# A nanobody against a methyltransferase type 11 domain

A loop proline, lying against a tryptophan of the binder, marked the site on the target, a methyltransferase type 11 domain-containing protein from Betaproteobacteria. Around it lay aliphatic strand residues and loops bearing charged side chains.

Target sequence: MPDTSPSQITLPFAGADERAFSAPRPHARLSRLARSLSRWRERQLVRRALALADAPTLVLDLHAADGQYRPVLAEKPNRVIVTAGSAAGLGALPDGAVDCVVCLRCMDGMGGSGHRLALLHELKRVTRDTAIVSSGGDAGGRDFAAAGFRILGQLDFLPLCSPRRLYVLRKFEL

Starting nanobody: QVQLVESGGGLVQAGGSLRLSCAASGSSFNSPVMGWYRQAPGKQRELVAAIWSTGAKNYADSVKGRFTLSRDNAKNTVYLQMNSLKPEDTAVYYCNVLNRPGYWGQGTQVTVSS

Computed backbone of the complex, before any changes:
């Protein structure tokens, strides 16, 4: 029996986090090209982050309403991708439900360290091993450690040009 | 090592129902998540439903609303109730643990005639 076929489940998201945006600026063509290159770069970083997370098999992709990372996640045969529209639904999952949580946009716009720390605690509960998260400035390392994660790696989106980083985190053992 | 045995398949007319069973044998049935997969001839195996040890459930869009997953921990058995069956549901159905897919069983054939 072949056991290398990819397996994916995608759940519909309730109301994607598409808050009203300002209209695009008059140079929309250049903005789209820049966004496409940015998304391509981000996918390269996610691929590297997954390798640092030891190529996890069961992955929760949080806030994946547009499926942006699906092509990268689907590159590993037999990977199971579970998607969720918000962190609010994570309470239905058992402790250690997945091997890795990918949470690249769910921290955007969080008001303070308290909200970020609460999310990180829930991610630690849900993953049995690793998490891949992003931060757009202050490294947040204090929050990672407080939630029970150590950093396996940091990946800069555009060194010297952007403060955005992807962090590959692993649960403390014990 | 856990051995998973599928049963309950058969031939049914479109619109009909079948209930598949996945019985675990061996010493441990404590996986946090189990699922049903299906593979039609010439297609890749796809995951159609998953059930977590908490009772939470996830379904593929193609079967949502028609298939219902349940778990009887006392009998170490996972069930897939398939209603409103369509010819495109024709496949061999397999169960497995999601986070450590091991060896696949023989599966159970489901054939839906129009």
């Amino acid at each position: 029996m072949p056991d290398t076929s990819p397996s994916q489940i995608t759940l519909p998201f309730a109301g994607a986090d598409e808050r009203a945006f300002s209209a695009p600026r008059p140079h929309a063509r250049l903005s789209r090209l820049a966004r496409s290159l940015s998304r391509w770069r981000e996918r390269q970083l996610v691929r590297r982050a997954l390798a640092l997370a030891d190529a996890p098999t069961l992955v929760l992709d949080l806030h994946a309403a547009d499926g942006q990372y699906r092509p990268v996640l689907a590159e590993k045969p037999n990977r199971v991708i579970v998607t969720a529209g918000s962190a609010a639904g994570l309470g239905a999952l058992p402790d250690g439900a997945v091997d890795c949580v990918v949470c690249l946009r769910c921290m955007d716009g969080m008001g303070g360290s308290g909200h970020r720390l609460a999310l990180l605690h829930e991610l630690k509960r849900v993953t049995r091993d690793t998490a891949i998260v992003s931060s757009g400035g202050d490294a947040g390392g204090r929050d990672f450690a407080a939630a029970g994660f150590r950093i396996l790696g940091q990946l800069d989106f555009l060194p010297l040009c952007s403060p955005r980083r992807l962090y590959v985190l692993r649960k403390f053992e014990l | 090592q856990v051995q998973l045995v599928e049963s309950g398949g058969g031939l049914v007319q479109a619109g009909g129902s079948l209930r598949l069973s996945c019985a675990a044998s061996g010493s441990s049935f404590n996986s946090p998540v189990m699922g049903w997969y299906r593979q039609a001839p010439g297609k890749q195996r796809e995951l159609v439903a998953a059930i977590w040890s908490t009772g939470a459930k996830n379904y593929a869009d193609s079967v949502k609303g028609r298939f219902t997953l349940s778990r009887d921990n006392a009998k170490n058995t996972v069930y897939l109730q398939m209603n409103s069956l369509k010819p495109e549901d024709t496949a061999v159905y397999y169960c497995n643990v999601l986070n450590r897919p091991g060896y696949w069983g023989q599966g159970t054939q489901v054939t839906v005639s129009s």

All structures and binding changes described here were predicted by computation, and none was observed experimentally. Numbering is sequential along each chain, not by antibody convention.

Initially, the binder's CDR2 set Trp52 against target Val82, Leu93, Pro94, Ala97 and Val98. Its framework Leu47 covered target Ser7 and Ile9, while CDR3 reached target Leu58 and Val80. Each round made replacements in the best design so far and was judged against it.

## Arg for Pro32, Val for Thr54

The binder was modified with arginine in place of Pro32 and valine in place of Thr54, and its predicted affinity fell sharply. Pro32, in CDR1, had grazed target Pro94 and Gly96, while Thr54 had hydrogen-bonded to the target's Ala92 backbone. Valine lacks threonine's hydroxyl, but no reliable complex emerged, and neither replacement could be blamed alone.

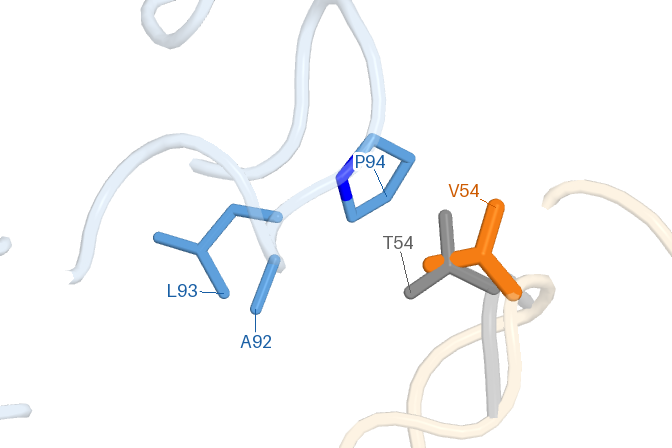
Valine (orange) in place of Thr54 (gray), with target Ala92, Leu93 and Pro94 (blue). The close-ups each come from a single predicted structure, whose polar contacts are dashed; the discussion ignores those that don't recur across predictions.

## Glu for Pro32

With glutamate in place of Pro32, the complex was predicted to form far less readily. The variant had no dependable binding geometry. Added charge or lost loop rigidity may have mattered, since proline's marginal contacts explained little.

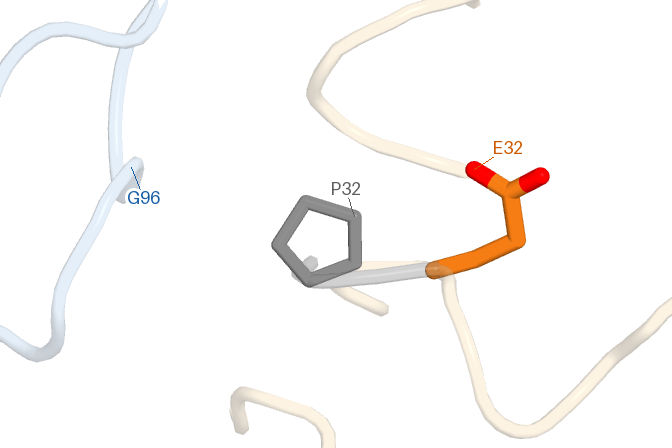
Glutamate in place of Pro32, with target Gly96.

## Phe for Trp52, His for Tyr59, Lys for Arg100

Phenylalanine in place of Trp52, histidine in place of Tyr59 and lysine in place of Arg100 rendered modelled binding far weaker. The binder could not be placed reliably. Tyr59 had only brushed target Ile9 and Thr10, and Arg100 had no steady partner, so suspicion fell on shrinking the well-packed tryptophan.

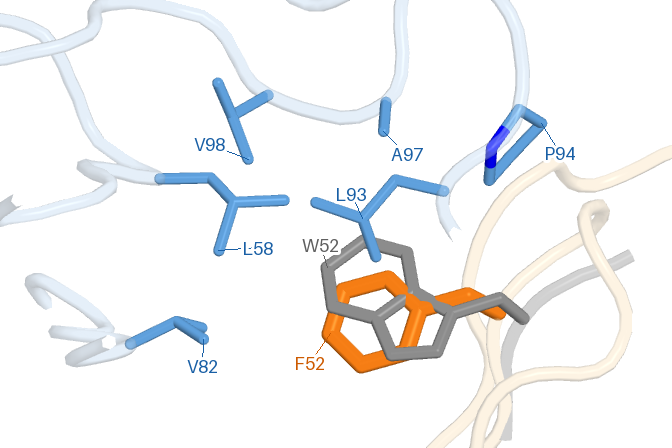
Phenylalanine in place of Trp52, with target Val82, Leu93 and Pro94.

## Tyr for Ala56, Ser for Asn99

The binder received tyrosine in place of Ala56 and serine in place of Asn99, and its predicted affinity rose. In CDR2, Tyr56 lay against target Pro12, whereas alanine had met Ala92. In CDR3, Ser99 kept contact with target Leu58 and added hydrogen bonds to target Asp99 and Arg128. Binder Arg100 also gained a salt bridge to target Asp129. Either ring packing or polar pairing could have helped, and both replacements were carried forward.

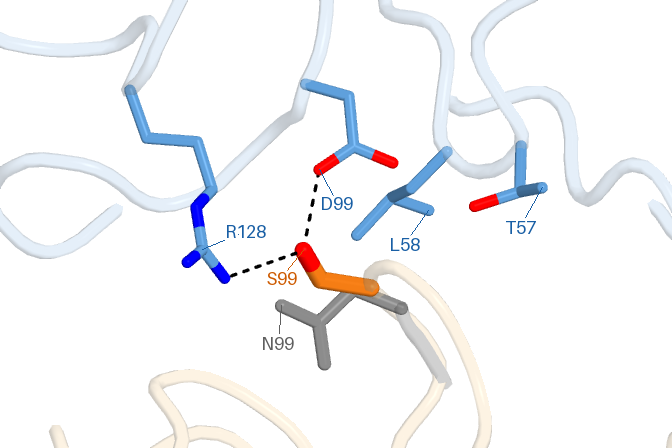
Serine in place of Asn99, with target Leu58, Asp99 and Arg128.

## Tyr for Trp52, Val for Leu98

Upon introducing tyrosine in place of Trp52 and valine in place of Leu98, the modelled complex formed far less readily. Its geometry was uncertain. Tyrosine perhaps suited tryptophan's nonpolar patch poorly, and valine may have fallen short of target Leu58 and Val80, which leucine had reached.

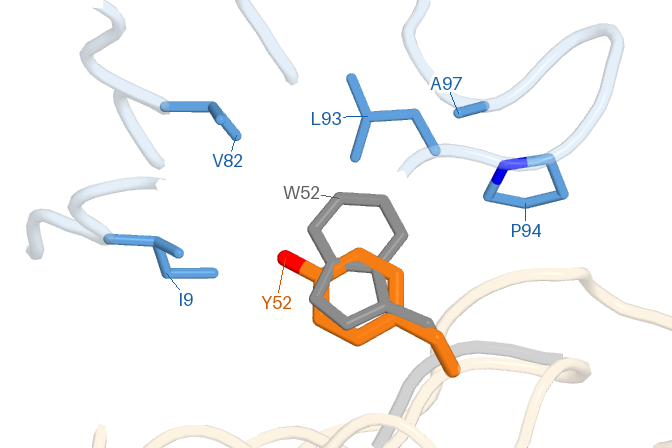
Tyrosine in place of Trp52, with target Val82, Leu93 and Pro94.

## Asp for Arg100

Aspartate in place of Arg100 made the binder less potent in predicted binding. This CDR3 arginine had formed salt bridges with target Asp99 and Asp129, and a hydrogen bond from its backbone to target Thr57. Aspartate merely skimmed target Thr57 and Asp99, probably repelled by the acidic side chains.

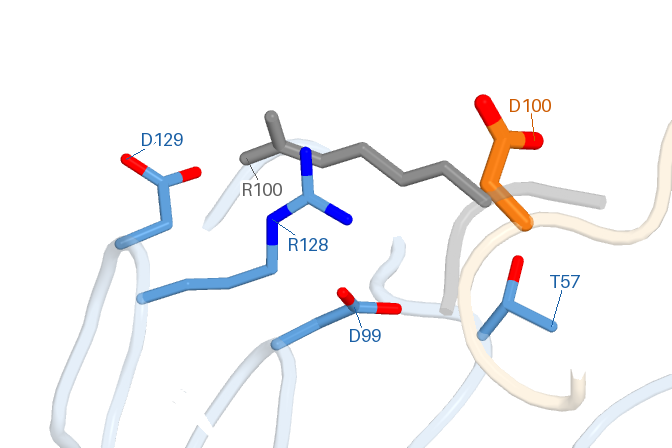
Aspartate in place of Arg100, with target Asp99, Arg128 and Asp129.

## Ile for Trp52, Gly for Ser53, Ser for Arg100

The binder took isoleucine in place of Trp52, glycine in place of Ser53 and serine in place of Arg100, and its computed affinity dropped steeply. No trustworthy arrangement remained. Ser53 had scarcely met target Pro94, so losing the indole's packing and arginine's salt bridges seemed likelier causes.

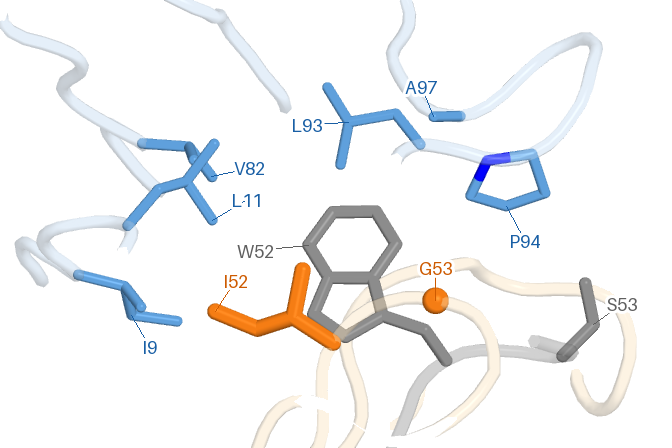
Isoleucine and glycine in place of Trp52 and Ser53, with target Val82 and Pro94.

## Tyr for Pro32, Phe for Ser99

With tyrosine in place of Pro32 and phenylalanine in place of Ser99, the complex was expected to form much less readily. Pro32 had by then rested on target Gly96 and Ala97, and phenylalanine could not reproduce serine's side-chain hydrogen bonds. Crowding was also plausible, though the structure was too uncertain to tell.

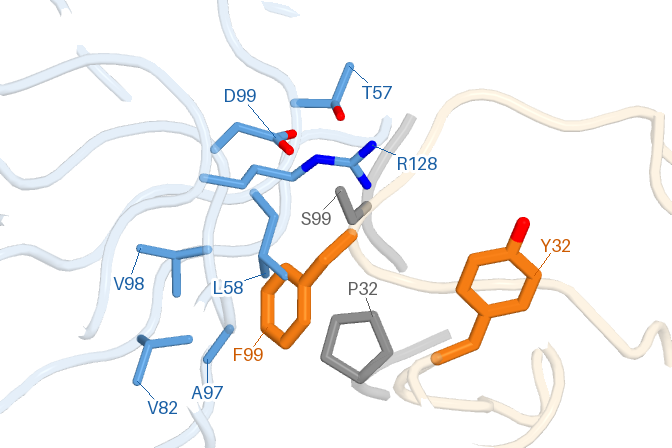
Tyrosine and phenylalanine in place of Pro32 and Ser99, with target Ala97, Asp99 and Arg128.

## Asn for Thr54, Ala for Asn58, Arg for Ser99

Asparagine in place of Thr54, alanine in place of Asn58 and arginine in place of Ser99 strengthened predicted binding. Asn54 preserved the hydrogen bond to the target's Ala92 backbone, and Ala58 still met target Ile9. Arg99 formed a salt bridge with target Asp99, despite the like charge of target Arg128 nearby. Binder Trp52 gained packing against target Leu11 and a hydrogen bond to the Ala97 backbone, while binder Arg100 lost its bridge to target Asp129. All three replacements were kept, their contributions unresolved.

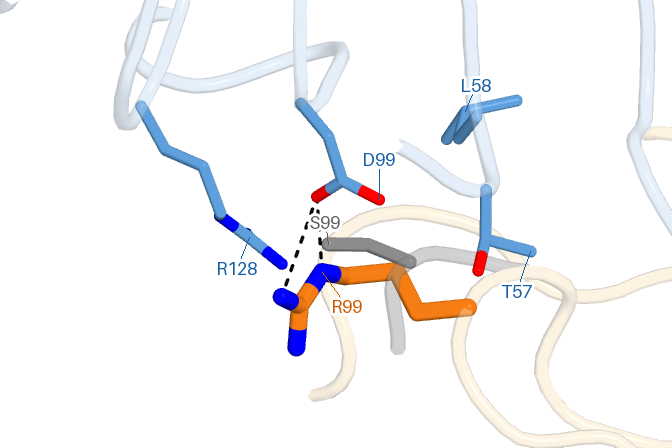
Arginine in place of Ser99, with target Leu58, Asp99 and Arg128.

## Tyr for Ala50, Val for Trp52

The binder was given tyrosine in place of Ala50 and valine in place of Trp52, and its predicted affinity plunged. No credible complex resulted. Ala50 had lightly touched target Ile9, and a ring there apparently could not compensate for the missing indole.

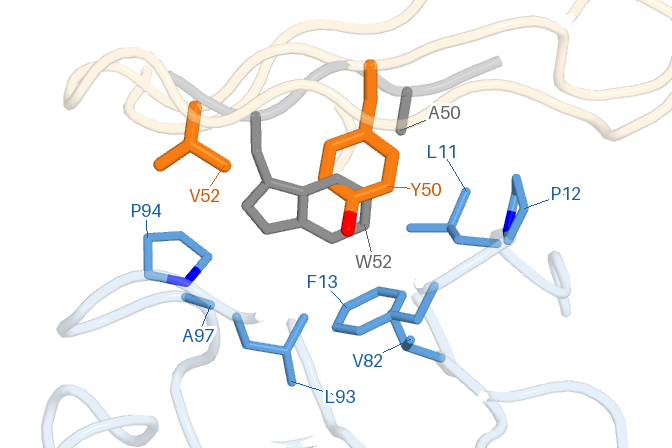
Tyrosine and valine in place of Ala50 and Trp52, with target Leu11, Val82 and Leu93.

## Met for Trp52

With methionine in place of Trp52, the modelled complex formed far less readily. The binder found no convincing position, this time through loss of tryptophan alone. Hydrophobicity seemed insufficient: methionine offers neither a broad ring nor a side-chain donor for the target's Ala97 backbone.

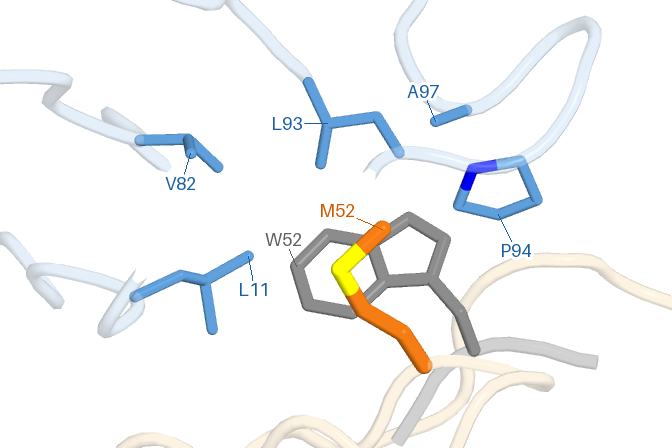
Methionine in place of Trp52, with target Leu93, Pro94 and Ala97.

## Gln for Pro32

Glutamine in place of Pro32 rendered the binder more potent in predicted binding, and was retained. Proline had grazed target Gly96 and glutamine had no steady partner, so contacts did not explain the gain. Proline's rigidity was evidently dispensable in this design.

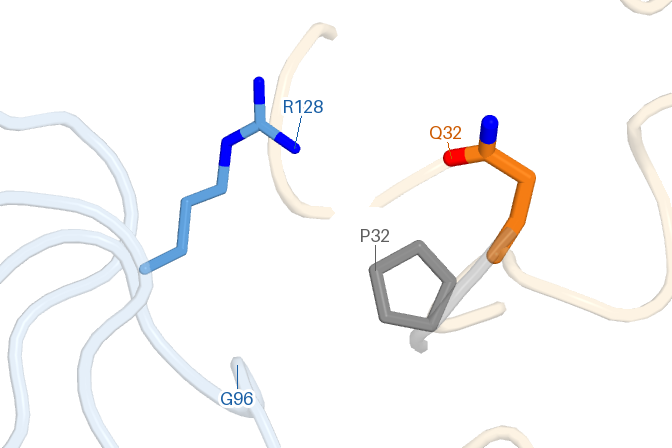
Glutamine in place of Pro32, with target Gly96 and Arg128.

## Leu for Ser53, Met for Ala58

The binder was altered with leucine in place of Ser53 and methionine in place of Ala58, and its computed affinity fell. Leu53 made no lasting contact, and Met58 met target Leu11 and Val82 instead of Ile9. The binder shifted, perhaps to accommodate the bulk, separating its Trp52 from target Leu11 and Leu93 and breaking its Asn54 hydrogen bond.

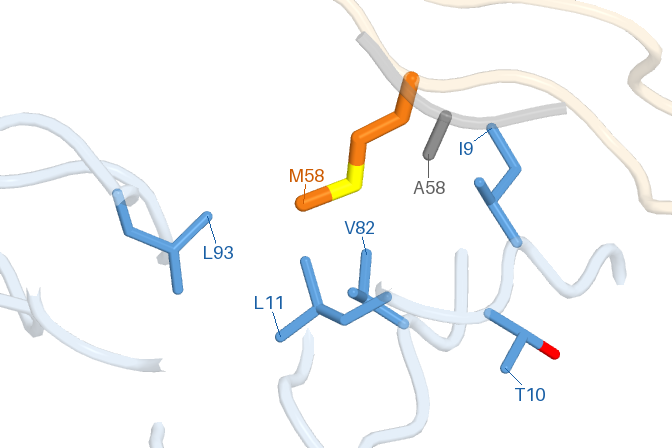
Methionine in place of Ala58, with target Ile9, Leu11 and Val82.

## Asn for Arg99

With asparagine in place of Arg99, the complex was predicted to form about as readily. Asparagine still lay against target Leu58 and exchanged the salt bridge to target Asp99 for a hydrogen bond, suggesting that a neutral polar partner sufficed. Arginine stayed.

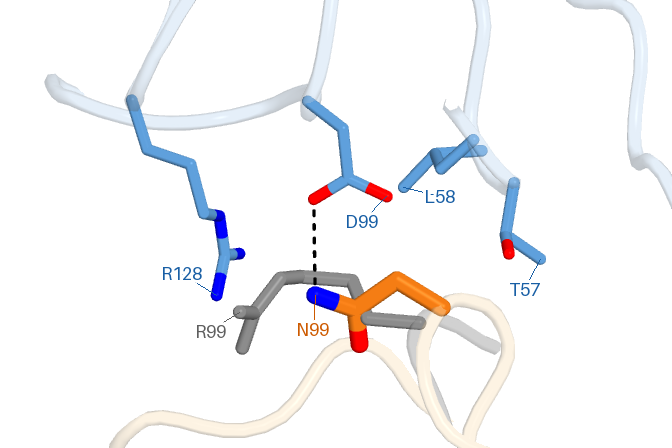
Asparagine in place of Arg99, with target Leu58, Asp99 and Arg128.

## Pro for Val33, Ser for Pro101

Proline in place of Val33 and serine in place of Pro101 made modelled binding stronger, and both were adopted. In CDR1, Pro33 brushed target Leu58 and Ala97 as valine had. In CDR3, Ser101 retained contact with target Asn78 but not Thr57, and Leu98 left target Val80. These contacts did not account for the improvement.

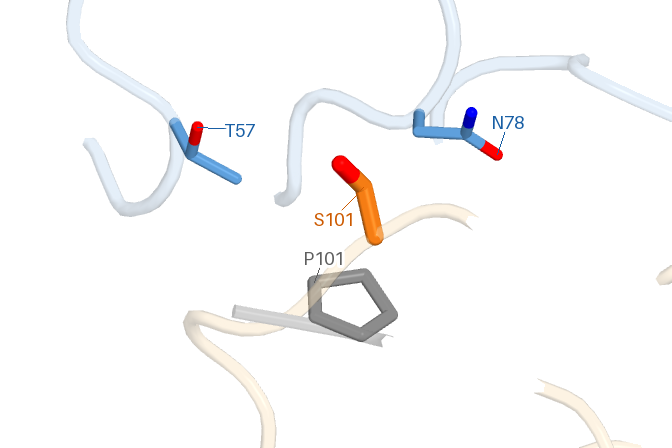
Serine in place of Pro101, with target Thr57 and Asn78.

## Lys for Pro33

The binder received lysine in place of Pro33, and its predicted affinity fell sharply. Lysine pressed more closely on target Leu58 and Ala97, while binder Arg99 lost a hydrogen bond to the target's Gly96 backbone. Bringing a charge against nonpolar residues may have outweighed the added packing.

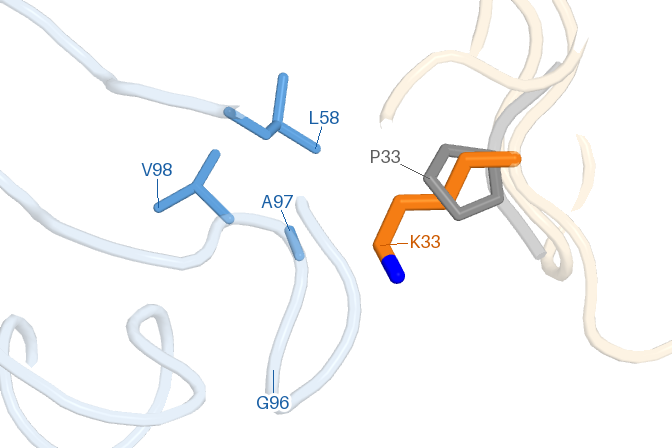
Lysine in place of Pro33, with target Leu58, Gly96 and Ala97.

## Trp for Tyr56, Arg for Ala58

With tryptophan in place of Tyr56 and arginine in place of Ala58, the modelled complex formed much less readily. Tyr56 had hydrogen-bonded to the target's Pro12 backbone, whereas Trp56 simply lay against target Val82 and Leu93. Arg58 lost alanine's contacts with target Ile9 and Leu11. The binder moved, possibly through crowding, and its framework gave up interactions with target Asp3, Ser5 and Ser7.

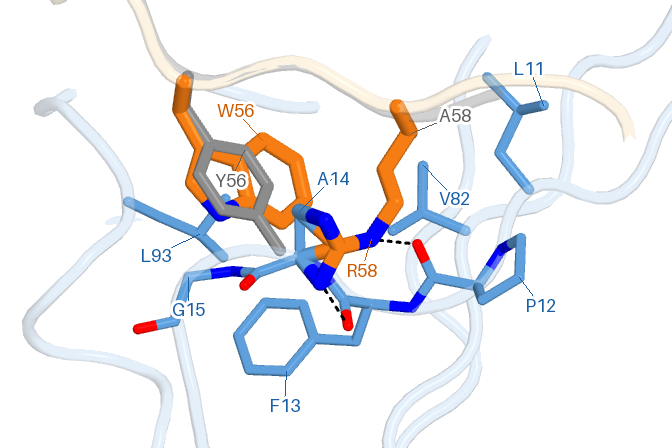
Tryptophan and arginine in place of Tyr56 and Ala58, with target Leu11, Pro12 and Val82.

## The resulting design

The best design overall arose from proline in place of Val33 and serine in place of Pro101, and also carried Gln32, Asn54, Tyr56, Ala58 and Arg99. It was predicted to bind far better than the starting nanobody, through a confidently modelled interface.

Final sequence: QVQLVESGGGLVQAGGSLRLSCAASGSSFNSQPMGWYRQAPGKQRELVAAIWSNGYKAYADSVKGRFTLSRDNAKNTVYLQMNSLKPEDTAVYYCNVLRRSGYWGQGTQVTVSS

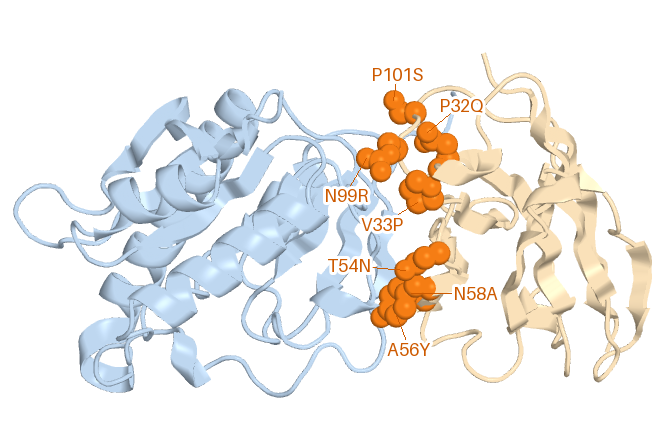
The final complex, with the target pale blue, the binder pale orange and side chains differing from the start as orange spheres.

## What the target wanted

Above all, the predictions favored tryptophan at binder position 52, covering target Leu11, Val82, Leu93 and Pro94 and hydrogen-bonding to the Ala97 backbone. Around it they favored a hydrogen-bonding side chain at 54, tyrosine at 56 and a small residue at 58, although these were never varied alone. Framework Gln44, Arg45 and Leu47 held the target's N-terminal stretch. In CDR3, Leu98 covered target Leu58, arginine or asparagine at 99 paired with target Asp99, and arginine was preferred to aspartate at 100.

The predictions argued against replacing Trp52, against glutamate at binder position 32, where glutamine helped, and against lysine at 33. Less certainly, they also disfavored long side chains at 58.